Interviewer: The starting design is an 84-residue minibinder against a DUF3240 domain-containing protein from Sphingomonadaceae.

The target is: MADVLLTIHCAPSDATMIARALRDATGVAVHEIGEAVHGHDFGDADTAEQVSGELRRSLLQLLVPQDRVDAALDAARTARRRLPMRWHAVAALASGRIE

The starting design is: HSGFDYEAAFQEVKALYRQVRQAERDTSKAYVAVQDASPPSDPAAQEALRRLNATLNELDDTHERLAEILIRLKAEIEEERRNQ

Folding the sequences together gives this model.
Amino acid sequence: MADVLLTIHCAPSDATMIARALRDATGVAVHEIGEAVHGHDFGDADTAEQVSGELRRSLLQLLVPQDRVDAALDAARTARRRLPMRWHAVAALASGRIE
Amino acid sequence: HSGFDYEAAFQEVKALYRQVRQAERDTSKAYVAVQDASPPSDPAAQEALRRLNATLNELDDTHERLAEILIRLKAEIEEERRNQ
């Protein structure tokens, strides 16, 4: 079963707790990147974001076996407090660590 | 035509909104730090986690109240622009 790169976009205020939940569920390191969202049609923005014009998300990424994706998503759903999450998984052709 | 500077007030409340969001991030980091430093069975750690979670709920409530204020201020700014 191939590894997948799982990507989750979440509220910045949720990122630390979601990352911890993902790590507890999978045992895999989680990488976090801050991002600005551009788009007048971004439907996930809440009212405060629409009014303030400050549209930001945190991107969380981890490489997991495909059969662990559902458990990871369940852990993220449980830890989420604000705003919907968007997610996708992309098959990895190969992965490794170079010392 | 009121003479009140709604745009300045909007920027001040927006700055406070940013501070509340930063406090949410800092409180979440403290929550995870307690989890990392303590066995799951430690009663003092569980009490600290409970209090940090309560703080997050209070910050969420403050977040919502600030959003309501921003909506009202933006409506006043737009009304002034239509009348000029």
């Amino acid at each position: 079963m191939a590894d997948v790169l799982l990507t989750i976009h979440c509220a910045p205020s949720d990122a630390t707790m979601i990352a911890r939940a993902l790590r507890d569920a999978t045992g895999v390191a989680v990488h976090e990147i801050g991002e600005a969202v551009h788009g007048h049609d971004f439907g996930d923005a809440d009212t405060a974001e629409q009014v303030s014009g400050e549209l930001r998300r945190s991107l969380l990424q981890l490489l997991v076996p495909q059969d662990r994706v559902d458990a990871a998503l369940d852990a993220a759903r449980t830890a989420r407090r604000r705003l919907p999450m968007r997610w996708h998984a992309v098959a990895a052709l190969a992965s490794g660590r170079i010392e | 035509h009121s003479g009140f500077d709604y745009e300045a007030a909007f920027q001040e409340v927006k700055a406070l909104y940013r501070q509340v969001r930063q406090a949410e991030r800092d409180t979440s980091k403290a929550y995870v730090a307690v989890q990392d430093a303590s066995p799951p069975s430690d009663p003092a750690a569980q009490e600290a986690l409970r209090r940090l979670n309560a703080t997050l709920n209070e910050l969420d409530d403050t977040h919502e109240r600030l959003a309501e204020i921003l909506i009202r201020l933006k409506a006043e700014i737009e009304e002034e622009r239509r009348n000029q």

How does it sit?

Designer: Every structure and outcome here is computed, with no binding measurements involved. Two binder helices lie against the target. The first runs from the target's V51, S52 and E54 to a target helix carrying S13, T16, M17 and R20. The second presents acidic side chains to the target's R81 and R82, then passes its T47 and A48. This design is our initial baseline.

Interviewer: What happens with R to S at position 25 and K to L at position 74?

Designer: Predicted binding is essentially unchanged, so the baseline stays. The binder's R25 rests on target P12, and its K74 on target V51. Serine makes no lasting contact and leucine only grazes V51, suggesting that neither original contact is essential.

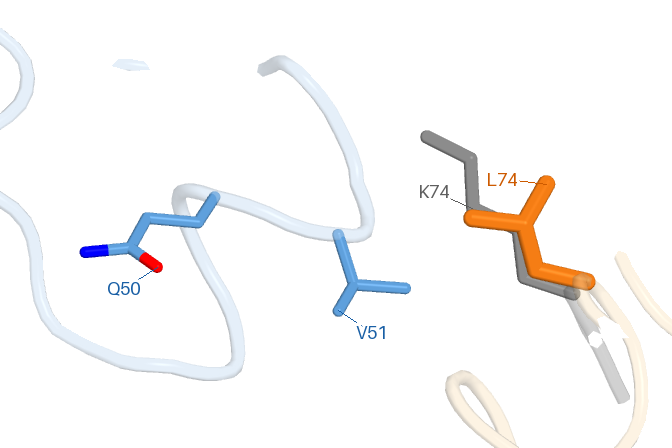
K to L at position 74, with the old side chain in gray, the new one in orange, and target Q50 and V51 in blue. Dashes in these pictures mark polar contacts in a single prediction; the discussion ignores those that don't recur across predictions.

Interviewer: And R to Y at position 18 with D to L at position 36?

Designer: The pair is predicted to diminish binding. Both edits remove charges that form salt bridges: binder R18 with target E54, and binder D36 with target R20. That is a plausible cost, though the new side chains cannot be placed reliably.

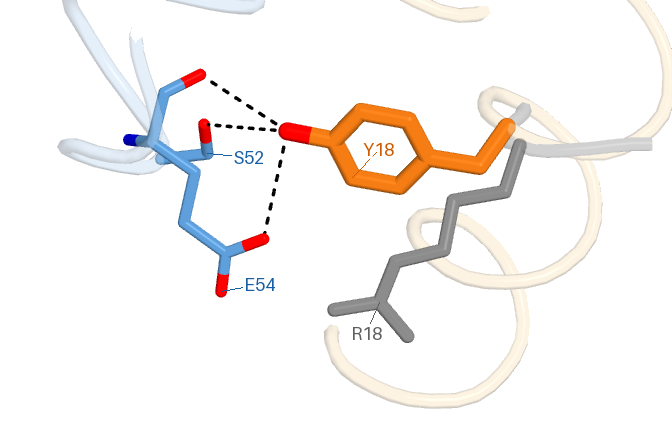
R to Y at position 18, beside target S52 and E54.

Interviewer: How about V to H at position 32 and K to Y at position 74?

Designer: Predicted binding is greatly reduced. The binder's V32 nestles among target T16, M17 and R20, where a larger, more polar histidine may fit poorly. The candidate's geometry is uncertain, and replacing the lysine against target V51 could also contribute.

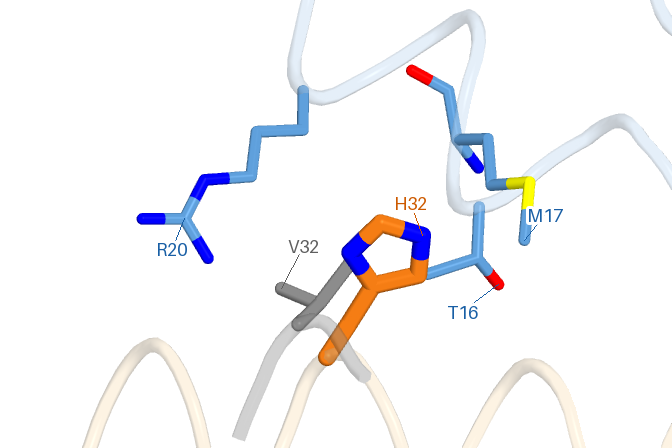
V to H at position 32, with target T16, M17 and R20.

Interviewer: What about K to I at position 29 with I to V at position 71?

Designer: These are predicted to be tolerated, without a gain. Isoleucine at 29 leans on target T16 just as lysine does. At 71, the shorter valine trades packing against target T47 for glancing contact with T47 and V51.

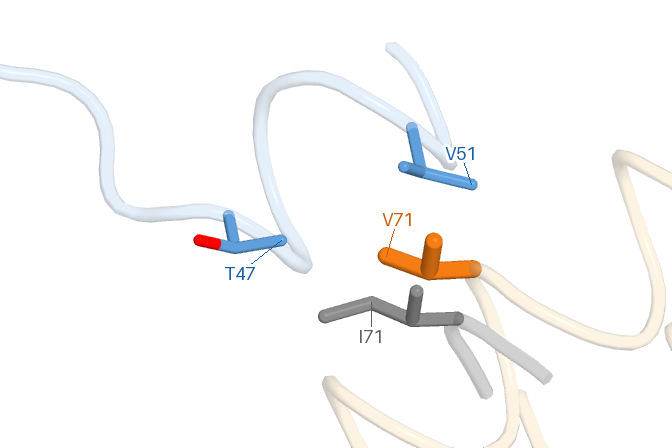
I to V at position 71, near target T47 and V51.

Interviewer: Take F to M at position 10 and R to V at position 21.

Designer: Predicted binding is about the same. Methionine, also hydrophobic, takes over phenylalanine's contact with target V51. The binder's R21 only brushes target P12 and E54, so valine has little to lose. Binder K14 also lets go of target E54 and the S52 backbone, at no evident net cost.

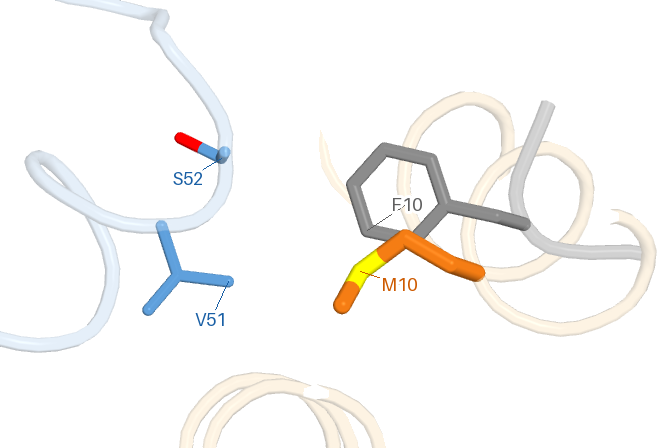
F to M at position 10, alongside target V51 and S52.

Interviewer: How does R to G at position 18 fare with Q to W at position 35?

Designer: This candidate is predicted to be harmful to binding. Glycine cannot keep the salt bridge to target E54 and tends to loosen helices. Tryptophan replaces a glutamine that lies against target R20 and hydrogen-bonds to it. The new arrangement is unclear, and either edit could be responsible.

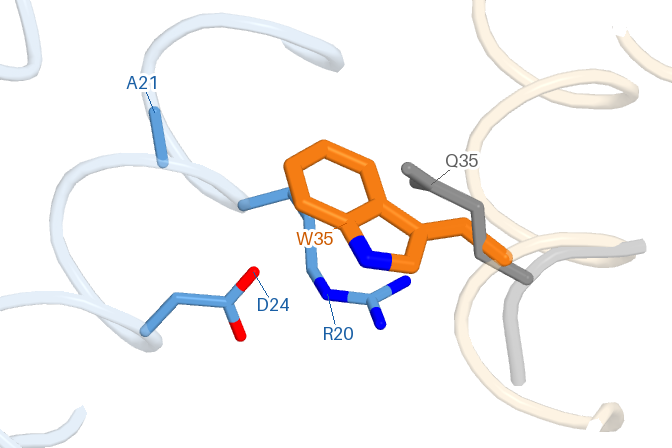
Q to W at position 35, laid onto the earlier design's pose, with target R20, A21 and D24.

Interviewer: And L to F at position 56 with A to Y at position 67?

Designer: They are predicted to diminish binding sharply. In the baseline, binder L56 sits against target M17 and binder A67 against target A48. Aromatic rings may crowd these spots, although there is no dependable model of where they go.

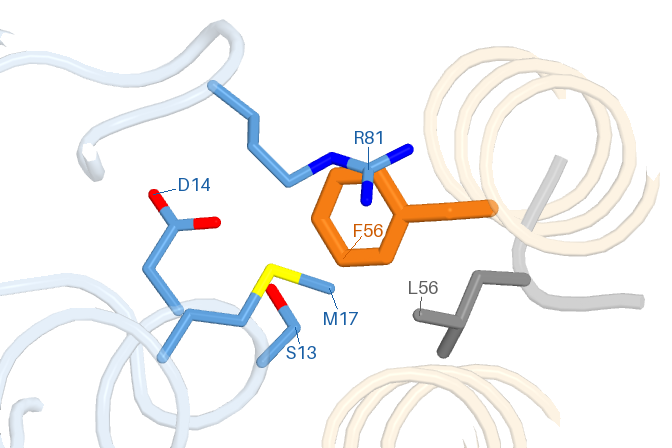
L to F at position 56, with target S13, D14, M17 and R81.

Interviewer: What does V to W at position 32 do alone?

Designer: It is predicted to be severely damaging. Valine's compact fit among target T16, M17 and R20 gives way to a tryptophan with no trustworthy placement. Taken with the histidine candidate, this suggests that the site has little room for a ring.

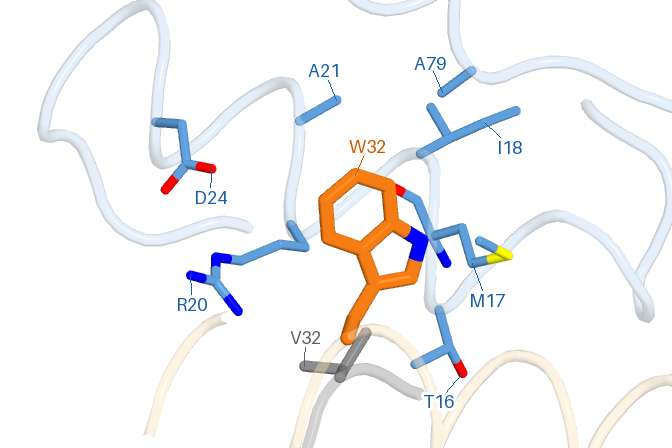
V to W at position 32, overlaid on the earlier design's pose, with target residues including T16, M17 and R20.

Interviewer: What about K to Q at position 14 and D to P at position 36?

Designer: Predicted binding is reduced. The binder gives up the charges that pair K14 with target E54 and D36 with target R20. Proline also lacks the backbone hydrogen that helices use for bonding. Either effect might matter, but the candidate's pose is too uncertain to tell.

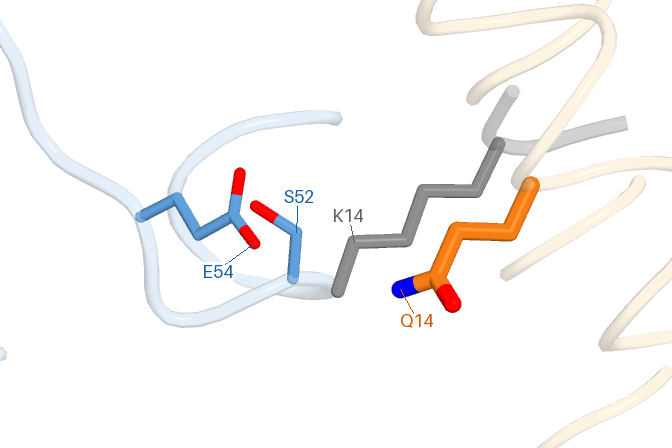
K to Q at position 14, beside target S52 and E54.

Interviewer: Suppose K to Q at position 14 comes with Y to M at position 17.

Designer: That combination is predicted to be harmless, and the starting design remains the baseline. Glutamine only skims target S52, while methionine keeps tyrosine's contact with target A48. New contacts may compensate: binder R21 with target D46, binder L70 with target V51, and the binder's V32 backbone with target R20. This casts suspicion on the proline in the previous candidate.

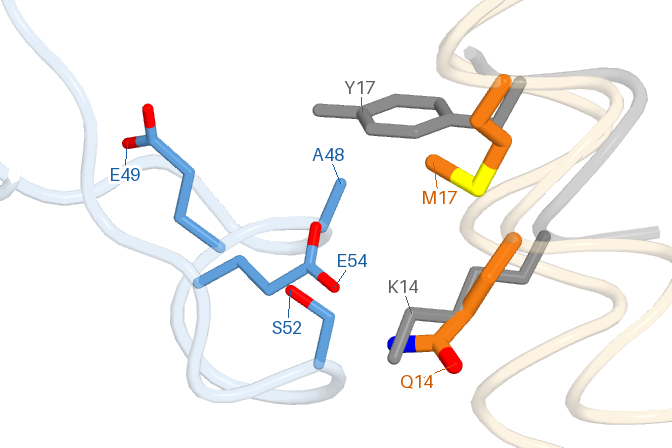
K to Q at position 14 and Y to M at position 17, with target A48, E49, S52 and E54.

Interviewer: How about E to D at position 64 and A to G at position 67?

Designer: Predicted binding is improved, and both edits enter the baseline. Aspartate keeps the salt bridge to target R82, while glycine has only faint contact with target A48, where alanine rests. Binder D60 gains packing against R82. Shorter side chains may let the helix settle more comfortably, but neither edit can be credited alone.

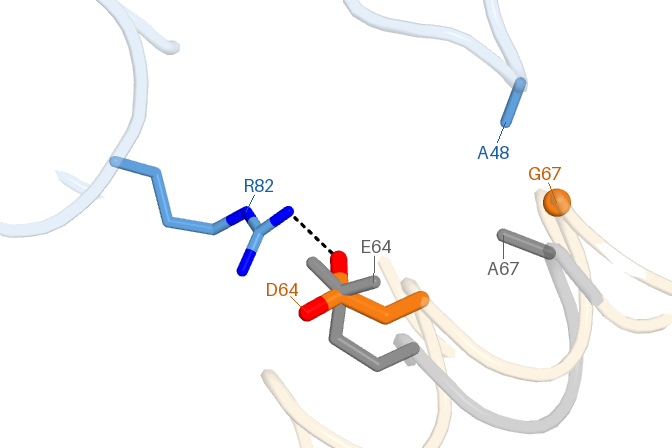
E to D at position 64 and A to G at position 67, with target A48 and R82.

Interviewer: And K to Y at position 14 with E to L at position 24?

Designer: The pair is predicted to be damaging. Tyrosine still lies against target S52 but loses the bond to its backbone, and the salt bridge to target E54 becomes a hydrogen bond. Leucine keeps contact with target S13, and binder Y17 gains a hydrogen bond to target D46. Since losing K14's bonds is tolerated elsewhere, the contacts do not fully explain this.

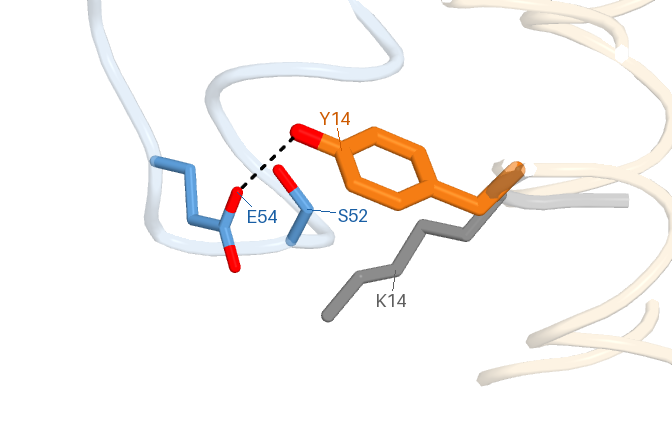
K to Y at position 14, near target S52 and E54.

Interviewer: What happens with V to W at position 32 and D to E at position 60?

Designer: Predicted binding is much reduced, and neither new side chain can be located with confidence. Glutamate retains the charge that binder D60 offers target R81 and R82, with longer reach. Tryptophan at 32 is probably explanation enough, given its effect alone.

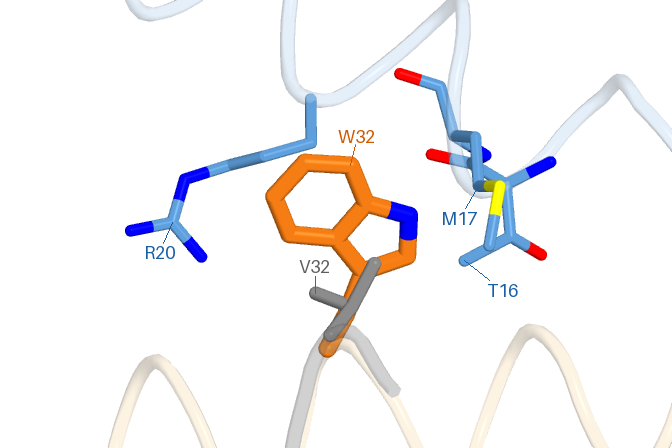
V to W at position 32, with target T16, M17 and R20.

Interviewer: What about I to L at position 71?

Designer: This edit is predicted to boost binding greatly, and it joins the baseline. Isoleucine packs against target T47, whereas leucine covers both T47 and V51. They are the same size, so branching farther from the backbone probably suits this surface. Binder Y17 also gains contact with target S52. The benefit comes despite binder H63 losing its hydrogen bond to target R82, and binder D64 approaching the similarly charged target D46.

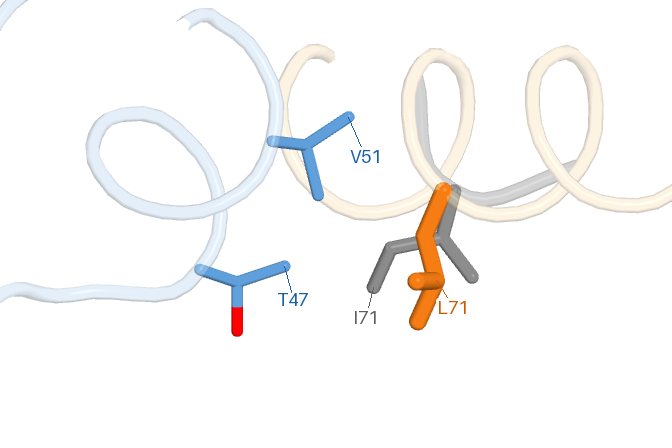
I to L at position 71, beside target T47 and V51.

Interviewer: Take R to I at position 25 and Y to I at position 31.

Designer: Together they are predicted to be advantageous, and both are carried forward. Isoleucine at 25 extends arginine's contact with target P12 to S13, while isoleucine at 31 takes tyrosine's place against target M17. Compact hydrophobic side chains seem to suit this target helix, though their separate contributions are unknown. Packing is lost between binder E24 and target S13, and between binder H63 and target R82.

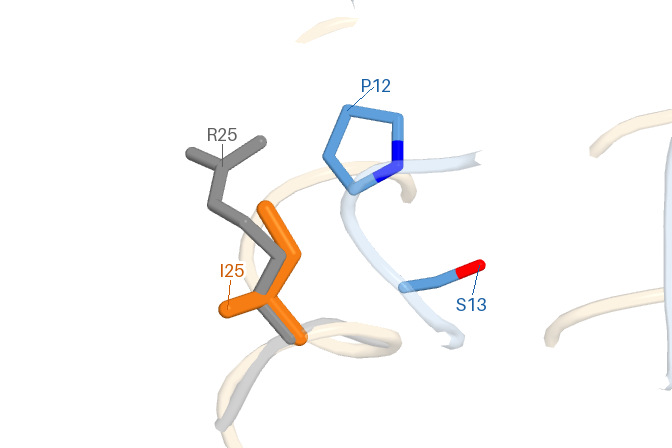
R to I at position 25, alongside target P12 and S13.

Interviewer: How does G to M at position 67 fare?

Designer: It is predicted to be very harmful. Glycine scarcely meets target T47 and A48, while methionine presses on A48. Binder Y17, D60 and H63 lose interactions with target S52, R82 and D46, respectively, although some new packing appears. Bulk here probably shifts the helix, which also fits the earlier tyrosine candidate.

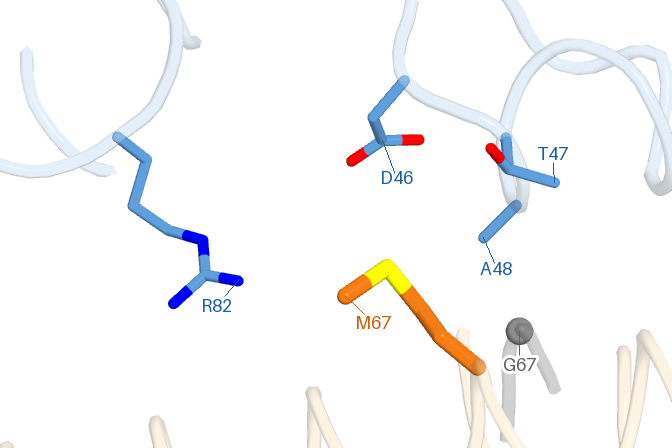
G to M at position 67, with target D46, T47, A48 and R82.

Interviewer: And R to Q at position 21 with E to D at position 24?

Designer: Predicted binding is steeply reduced, so the baseline stands. In it, binder R21 forms a salt bridge with target E54, despite lying near the positive target R56. Glutamine holds no stable contact. At 24, glutamate only brushes target S13 and R82, whereas aspartate rests on S13 and pairs with target R81. Losing the arginine may outweigh those gains, since its earlier, tolerated replacement involves a baseline without that bridge, but neither edit is isolated.

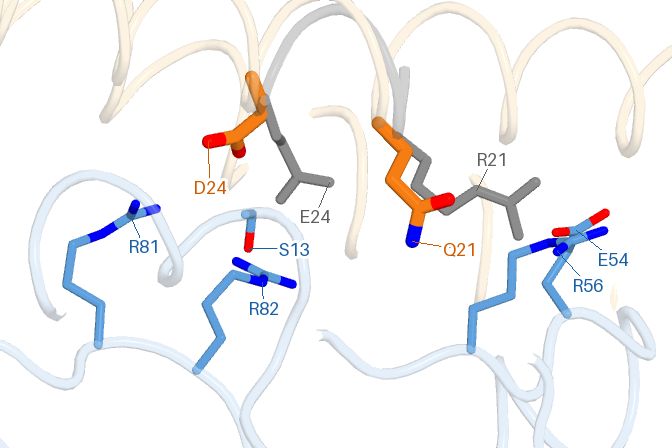
R to Q at position 21 and E to D at position 24, with target S13, E54, R56, R81 and R82.

Interviewer: Which design comes out best overall?

Designer: The one carrying I25, I31, D64, G67 and L71. Its predicted binding is greatly improved over the start, and its interface is modelled with confidence.

Its sequence is: HSGFDYEAAFQEVKALYRQVRQAEIDTSKAIVAVQDASPPSDPAAQEALRRLNATLNELDDTHDRLGEILLRLKAEIEEERRNQ

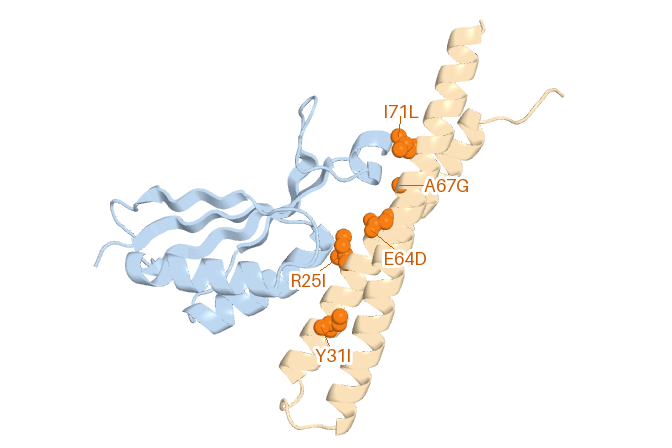
The final complex, with the target pale blue, the binder pale orange, and side chains that differ from the start as orange spheres.

Interviewer: What does this target want from a binder?

Designer: The predictions favor closely fitted side chains, most clearly leucine at 71 against target T47 and V51, a compact valine at 32 among target T16, M17 and R20, and minimal bulk at 67 opposite target A48. Isoleucines at 25 and 31 are favored as a pair.

Around these, the favored design matches charges: binder D36 meets target R20, binder D60 and D64 face the target's R81 and R82 patch, and binder K14, R18 and R21 surround target E54. Binder positions 10, 17, 29 and 74 tolerate some substitution. The predictions argue against large side chains at 32 or 67 and, less certainly because those edits come in pairs, against removing the charges at 18, 36 or, once it bridges to the target, 21.